Biochemist: The target is a MoaD/ThiS family protein, and the binder is an antibody Fv.

Target sequence: MATQIVMDHSGDMRHHFDPTDAHASAEARRRFETLIAAGFTAAVRMRPGDVRRLTAFDPHADETVFFPRLVGG

Starting Fv: VH: EVKLVESGGGLVQPGGSLKLSCATSGFTFSSSSMYWVRQNSEKRLEWVAFISASGVLTFYADIVKGRFTISRDNAKNTLYLQMSRLKSEDTAMYYCTRVEFYPLSRGTAILYLIDWGQGTLVTVSA VL: DIQMTQTTSSLSASLGDRVTISCRASQDGKDSLNWYQQKPDGTVKLLIFYANKLHSGVPSRFSGSGSGTDYSLTISNLEQEDIATYFCQQNDDWKLTFGGGTKLEIL

Here is the predicted structure of the unmutated complex.
């Protein structure tokens, strides 16, 4: 079971899906692409305290987190 | 009423360890991202660590990376900072802070620290 | 990295005065500039976010202005409770960068 976590100003929304199910994976890919197009940054946890930012959907990621792109800097 | 109450500070020798806690109430802790921010003896404020509401995403200031671990227990409404291999430059007042986002669009925002605790003092001295 | 400069470290004024505290960023942060008040007892509170938006419960005599790299906090009709140190802060991605603070004293 894999999870996409969408963090926004009202809290986290969790989307659980079976990555071996073709329909569920396609929906997860569409969600990824929609959120990136809206400006979110995506990341996956590699190990405690270590995250990797994603620019494309990773069908093998156990947990992908989306957070707003911070304006600044 | 929002409350953030830090504890666990104290006097420690270089190379030592401490674990700070921040007990929270008056808001939905599990929906809030958090920072630890510290203020040194010269009164300069520095960010230390960030943790997202779920705890999946963490970021650390370069000077503490590998030595400090931010964590949270959403069932207990408590934020933590585990500090190891402490150095004299870690001497500071440590504040627990609540993140708020001001959305500019669905996927972009600015960030500010809407609530601050009273702080807990960490002194690293030989 | 963005650096924040508050060139005035200490400022004295009288009750009822208008004071302006300046903050300069080394790079344009697209108005992601916030202001905090630290009372003498160490208590810190948000005043202004996004350069000029007043946080709920903050008196209207506080206002923020500026854009790009130059920002100001203005306190009109200065009151005794305004004795504090004022910090600007800007985001650099997830890094928070704070100014050195401006301590306000009442004569």
């Amino acid at each position: 079971m894999a999870t996409q976590i969408v963090m926004d100003h009202s809290g986290d929304m969790r989307h659980h899906f079976d990555p071996t199910d073709a329909h569920a994976s396609a929906e997860a890919r569409r969600r990824f692409e929609t959120l990136i197009a809206a400006g979110f940054t995506a990341a996956v946890r590699m190990r405690p305290g270590d995250v990797r930012r994603l620019t494309a959907f990773d069908p093998h990621a156990d947990e992908t987190v989306f957070f707003p792109r911070l304006v600044g800097g | 009423e929002v409350k953030l109450v830090e504890s666990g500070g104290g006097l420690v020798q270089p190379g030592g360890s401490l674990k700070l806690s921040c007990a929270t109430s008056g808001f939905t802790f599990s929906s809030s991202s958090m920072y630890w921010v510290r203020q040194n003896s010269e009164k300069r404020l520095e960010w230390v660590a960030f943790i997202s509401a779920s705890g999946v995403l963490t970021f650390y200031a370069d000077i503490v990376k590998g030595r400090f671990t931010i964590s949270r227990d959403n069932a207990k409404n408590t934020l933590y900072l585990q500090m190891s291999r402490l150095k004299s430059e870690d001497t500071a007042m440590y504040y627990c802070t609540r993140v708020e986002f001001y959305p500019l669009s669905r996927g972009t925002a600015i960030l500010y620290l809407i609530d601050w605790g009273q702080g807990t003092l960490v002194t690293v001295s030989a | 990295d963005i650096q924040m400069t508050q060139t005035t470290s200490s400022l004295s004024a009288s009750l009822g005065d208008r004071v302006t505290i300046s903050c300069r960023a080394s790079q344009d942060g697209k108005d992601s500039l916030n202001w905090y008040q630290q009372k003498p007892d160490g208590t810190v509170k948000l005043l202004i976010f996004y350069a000029n938006k007043l946080h709920s419960g903050v008196p209207s005599r506080f206002s923020g202005s500026g854009s790009g790299t130059d920002y100001s906090l203005t306190i009109s009709n200065l009151e005794q409770e305004d004795i504090a140190t004022y910090f600007c802060q800007q985001n650099d991605d997830w890094k928070l960068t704070f100014g050195g603070g401006t301590k306000l004293e009442i004569l």

Where is the site?

Structural biologist: It spans several strands, nearby loops, the edge of a helix and the target's C-terminal tail, P68 to G73. Every structure and binding outcome here is a computational prediction, with no assay behind it. Binder residues carry VH or VL, and numbering is sequential along each chain.

Biochemist: What happens with VH R106I, G107W and I110V, all in CDR-H3?

Structural biologist: This mutant is predicted to impair binding. In the starting design, our baseline, VH R106 lies against target F40, VH G107 makes backbone hydrogen bonds with target A38 and R69, and VH I110 contacts target V71. The mutant cannot be placed reliably, so its contacts offer no explanation. The baseline stays.

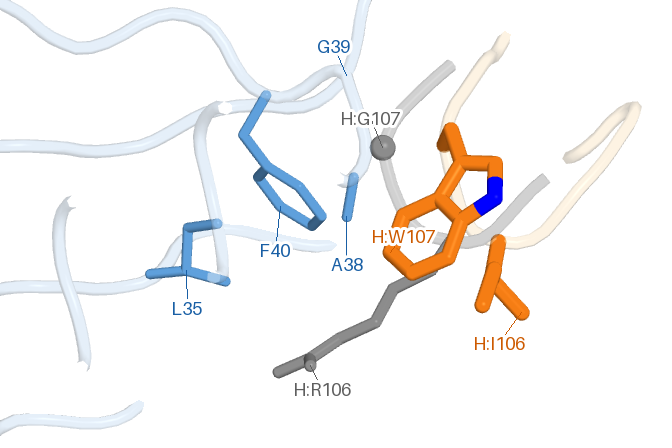
VH G107W and R106I near target L35, A38, G39 and F40, with old side chains gray, new ones orange and target residues blue. Each close-up shows one of several predicted models, with close polar atoms joined by dashes; the discussion ignores those that don't recur across predictions.

Biochemist: And VH G107H with VL S32L and D92H?

Structural biologist: That is expected to reduce affinity sharply. Originally VL S32 grazes target V71 and G72, and VL D92 grazes target G73. All three replacements add bulk, which might crowd the interface, but no dependable pose emerges to confirm that.

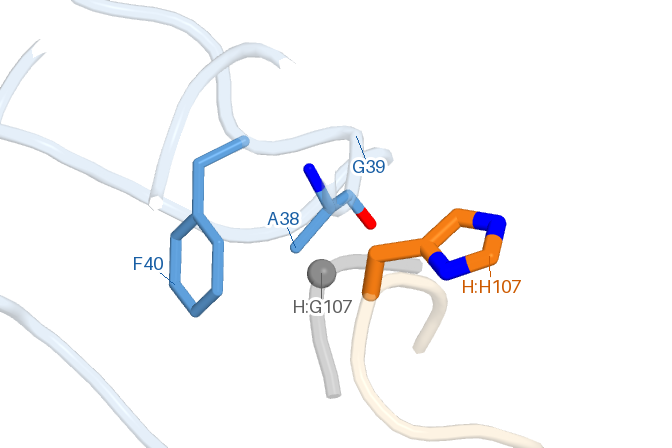
VH G107H beside target A38, G39 and F40.

Biochemist: What about VH F59I, A109L and L111F?

Structural biologist: The mutant is predicted to bind more weakly. In the baseline, VH A109 rests on target P68 and pairs its backbone with target R69 and V71. VH L111 contacts target L70, while VH F59 brushes target V51, R53 and F67. The new arrangement is uncertain, but keeping these positions hydrophobic is apparently not enough.

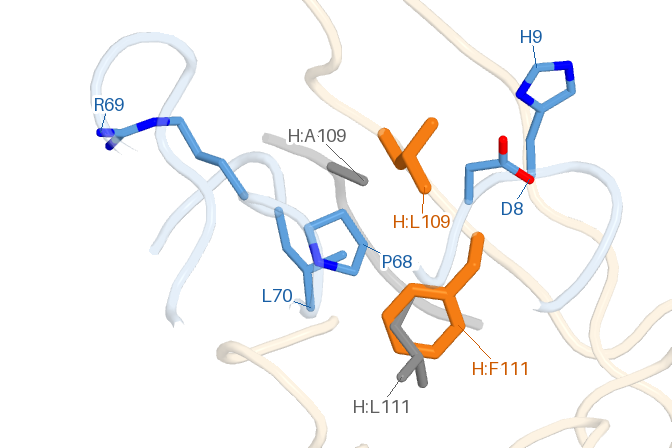
VH A109L and L111F with target D8, H9, P68, R69 and L70.

Biochemist: How do VH S54R and L57F fare with VL N91Y?

Structural biologist: Together they are predicted to be deleterious. In CDR-H2, VH S54 starts out hydrogen-bonded to target D12, and VH L57 sits against target V51, V65 and F67. VL N91 only skims the target's tail. Arginine could in principle pair with aspartate, but there is no trustworthy structure to show it.

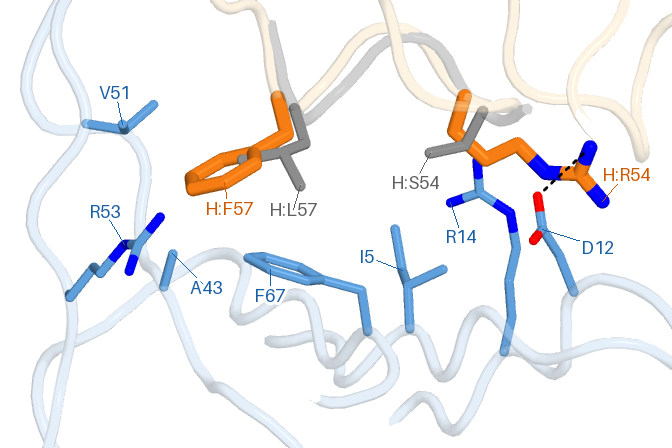
VH L57F and S54R near target D12, R14, V51 and F67.

Biochemist: What do VH G107Y and A109Q do?

Structural biologist: They are predicted to diminish binding. Both original residues are small and hydrogen-bond to target R69 through the backbone. Changing them together may disturb that pairing, although the mutant's position is too uncertain to tell.

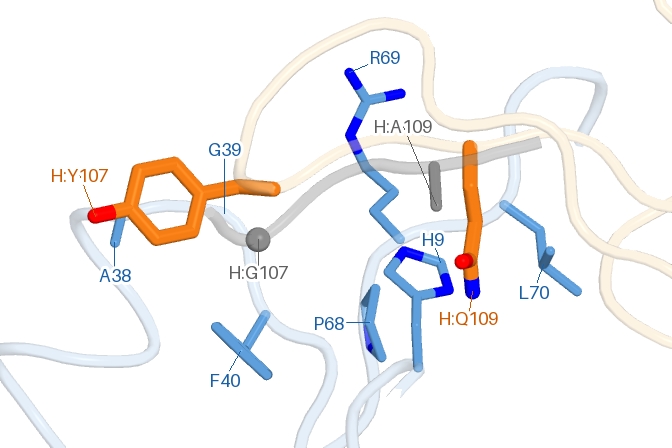
VH A109Q and G107Y among target H9, A38, F40, P68 and R69.

Biochemist: And VH S33N with G107V?

Structural biologist: This pair is predicted to be neutral. VH residue 33 grazes target M7 either way. VH V107 keeps the backbone bond to target R69 and loses the one to A38, while its side chain settles against target A38, G39 and F40. VH V56 also gains contact with target E63. Gains and losses may cancel, and the baseline is unchanged.

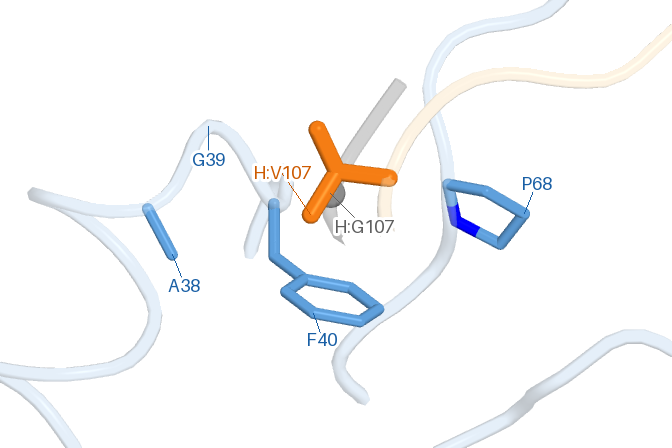
VH G107V beside target A38, G39, F40 and P68.

Biochemist: Suppose VH S54R comes with VH L111V and VL S32G?

Structural biologist: That mutant is expected to reduce affinity. It removes the serine hydroxyl near target D12, shortens the side chain resting on target L70, and deletes another near target V71. Any of these could matter, and no clear pose separates them.

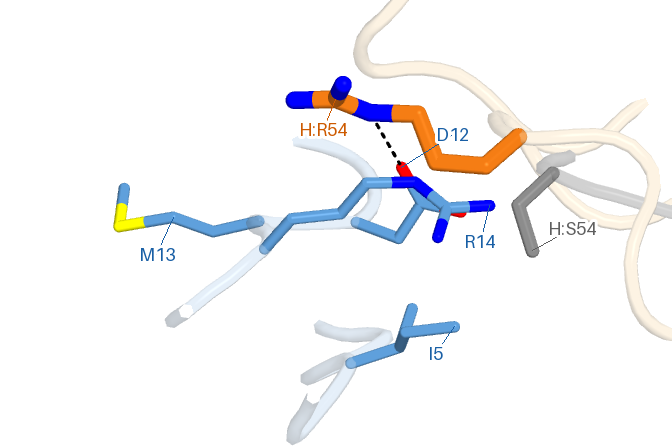
VH S54R with target I5, D12, M13 and R14.

Biochemist: What about VH S31D, S54L and L57P?

Structural biologist: They are predicted to impair binding severely. VH S31 initially brushes target S10 and G11. Leucine cannot reproduce the side-chain hydrogen bond from VH S54 to target D12, and proline may distort CDR-H2 where VH L57 meets the target's hydrophobic patch. This is inference, as the mutant's placement is unresolved.

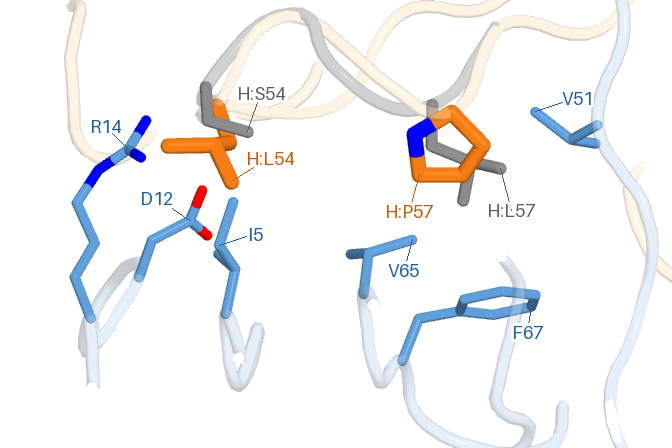
VH S54L and L57P laid onto the baseline pose, near target D12, V51, V65 and F67.

Biochemist: How about VH F59Y and I110S?

Structural biologist: This mutant is predicted to bind much more weakly. Tyrosine adds a hydroxyl where VH F59 lightly meets target V51, R53 and F67, while serine replaces the hydrocarbon lying on target V71. Losing that packing is a plausible cause, but neither replacement is isolated and the new contacts are unknown. The starting design remains the baseline.

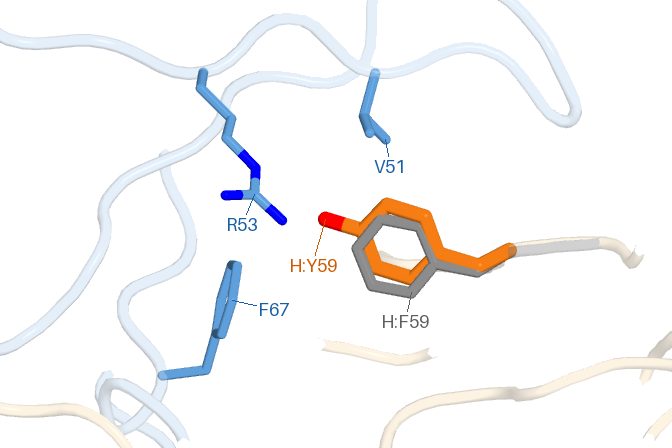
VH F59Y laid onto the baseline pose, beside target V51, R53 and F67.

Biochemist: And VH S33L and L104F with VL D93Q?

Structural biologist: The combination is predicted to diminish binding. In the baseline, VH S33 skims target M7, VH L104 contacts target V71, and VL D93 forms a salt bridge with target R53. Neutral glutamine cannot keep a salt bridge, but without a reliable complex the cause stays open.

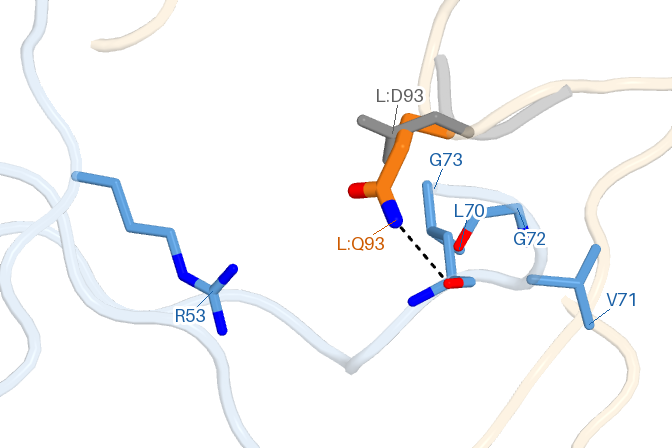
VL D93Q with target R53, L70, V71, G72 and G73.

Biochemist: What happens with VH V56I and VL D92Y?

Structural biologist: They are predicted to boost binding greatly. VH V56 contacts target I5 and V65, whereas the longer isoleucine lies against target R45, E63 and V65. VL Y92 rests on target G73, which the aspartate hardly reaches. Elsewhere, VH S30 gains a backbone hydrogen bond to target R14, and VH S31 contacts target G11 and pairs backbones with D12. The backbone bond between VH S54 and target D12 goes, as does the VL D93 salt bridge. Better packing at separate parts of the site may explain the gain, though neither replacement can take sole credit. Both carry forward into the new baseline.

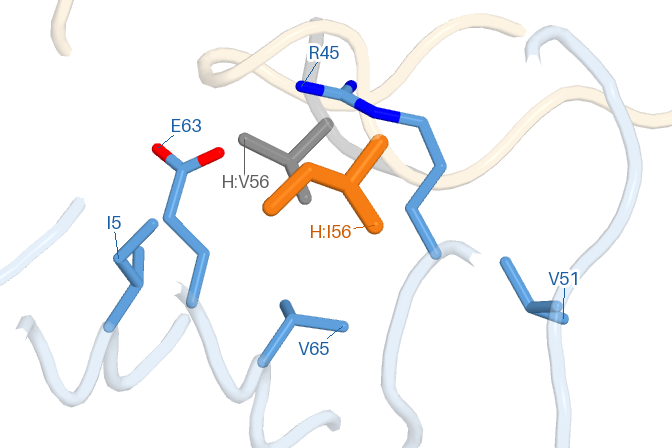
VH V56I among target I5, R45, V51, E63 and V65.

Biochemist: From there, what do VH S30D and G107I do?

Structural biologist: They are predicted to be strongly deleterious. In this baseline, VH S30 bonds to target R14 and VH G107 to target R69, but the mutant has no well-defined placement. Valine at VH 107 is tolerated in the earlier pair, so branching alone seems an insufficient explanation. Isoleucine's extra size, the new charge or the changed background could matter.

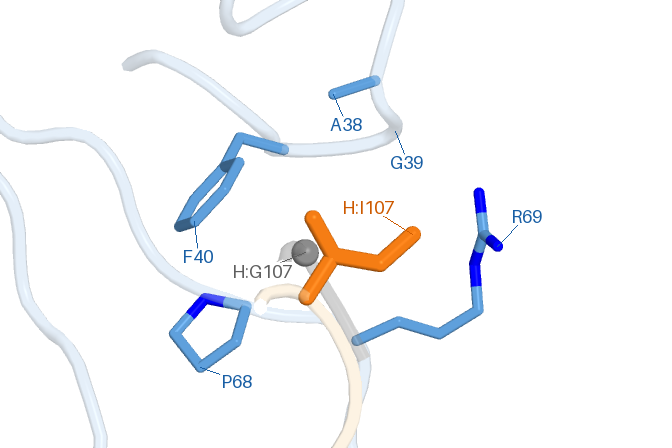
VH G107I near target A38, G39, F40, P68 and R69.

Biochemist: And VH S31T, I56V and R106I?

Structural biologist: That is expected to reduce affinity markedly. VH T31 only brushes target S10 and G11, losing the backbone bond to D12. VH V56 returns to target I5 and V65, giving up R45 and E63. VH I106 contacts target A38 and F40 just as the arginine does. VH S54 gains hydrogen bonding to target D12, but VH S30 loses target R14 and VH F101 loses target P68. Much of the starting pattern returns despite VL Y92, which suggests, without proving, that VH I56 matters. The baseline keeps it.

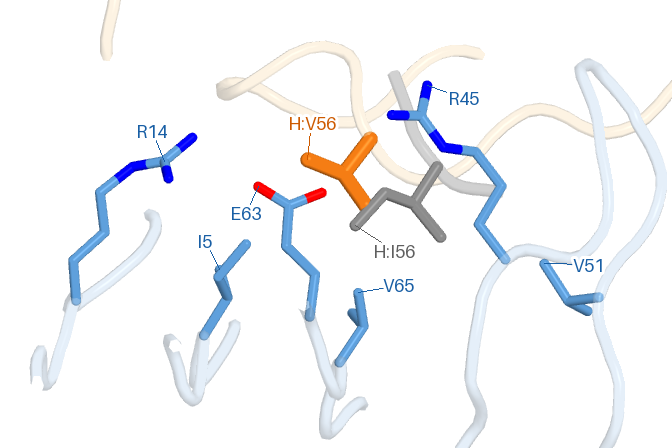
VH I56V with target I5, R14, R45, V51, E63 and V65.

Biochemist: What about VH S32Y and A109V?

Structural biologist: The mutant is predicted to bind far more weakly, so neither replacement is kept. VH residue 32 has no stable target contact before or after, and VH V109 retains alanine's contacts with target P68, R69 and V71. Elsewhere, VH S30 and S31 lose their hold on target R14, G11 and D12. VH S54 gains a backbone bond to target D12, and salt bridges join VH R106 to target D8 and VL D93 to target R53. CDR-H1 may be disturbed, but the contacts do not readily explain so large a loss.

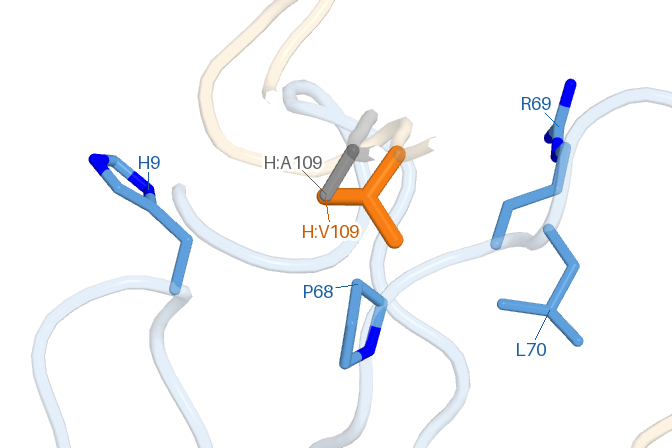
VH A109V beside target H9, P68, R69 and L70.

Biochemist: How do VH S52W and A109Y fare with VL N91Y?

Structural biologist: They are predicted to improve binding, and all three join the baseline. VH S52 contacts only target M7, whereas tryptophan covers target M7, D8 and P68 and hydrogen-bonds to D12. VH Y109 keeps alanine's contacts and adds packing and hydrogen bonds with target H9. VL Y91 keeps a hydrogen bond to the target V71 backbone, loses the backbone bond with target G73, and gains contact with target L70.

The pose also shifts. VH S54 gains a hydrogen bond to target D12 and VH I56 meets target I5 and M7, while VH S30 and S31 lose their contacts with target R14, G11 and D12. Rings that both pack and hydrogen-bond may suit this mixed surface. The credit belongs to the set, especially as VL N91Y also appears in a mutant predicted to bind more weakly.

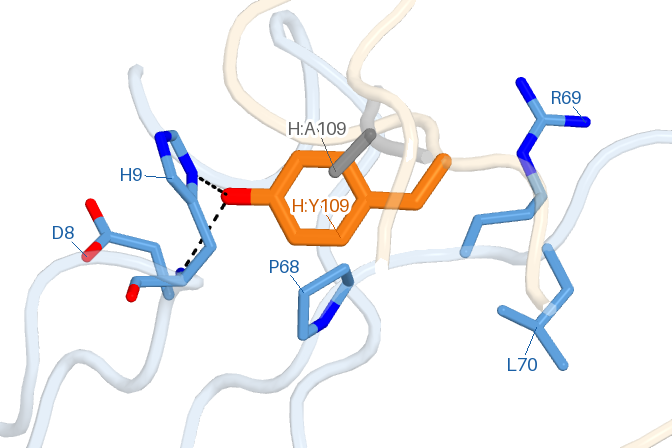
VH A109Y with target D8, H9, P68, R69 and L70.

Biochemist: Which design is best overall?

Structural biologist: The one carrying VH S52W, V56I and A109Y with VL N91Y and D92Y. It is predicted to bind far more tightly than the starting Fv.

Final Fv: VH: EVKLVESGGGLVQPGGSLKLSCATSGFTFSSSSMYWVRQNSEKRLEWVAFIWASGILTFYADIVKGRFTISRDNAKNTLYLQMSRLKSEDTAMYYCTRVEFYPLSRGTYILYLIDWGQGTLVTVSA VL: DIQMTQTTSSLSASLGDRVTISCRASQDGKDSLNWYQQKPDGTVKLLIFYANKLHSGVPSRFSGSGSGTDYSLTISNLEQEDIATYFCQQYYDWKLTFGGGTKLEIL

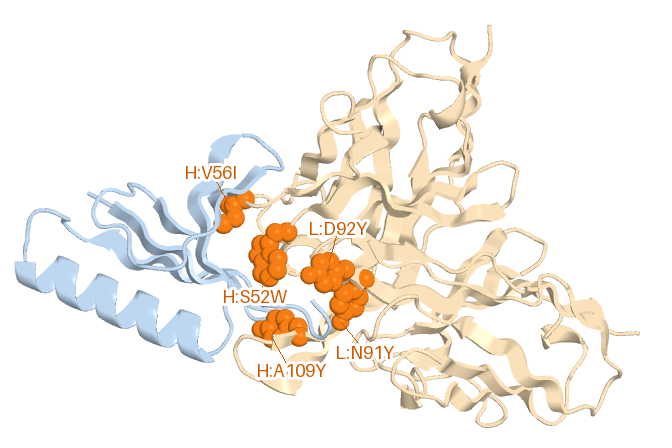
The whole final complex, with the target pale blue, the binder pale orange and side chains that differ from the start as orange spheres.

Biochemist: So what does this target want from a binder?

Structural biologist: The predictions favor holding its tail through backbone pairing surrounded by hydrophobic packing. VH G107 and Y109 pair with the target's backbone. VH L104 and I110 cover target V71, while VH L111, VL Y91 and VL W94 surround target L70. VL Y92 rests on target G73, and acidic VL D93 pairs with target R53, though that bridge appears dispensable.

On the target's body, they favor aliphatic side chains at VH 56 and 57 against target I5, M7 and F67, and serine at VH 54 beside target D12. They also favor hydrogen-bonding aromatics: tryptophan at VH 52 reaching target D12, and tyrosine at VH 109 reaching target H9.

They lean against anything larger than valine at VH 107, arginine or leucine at VH 54, and shortening VH I110 or L111. At VH 109, leucine, glutamine and valine all occur in mutants predicted to bind more weakly, so added bulk alone seems insufficient. Every mutant combines replacements, which leaves these preferences for single positions provisional.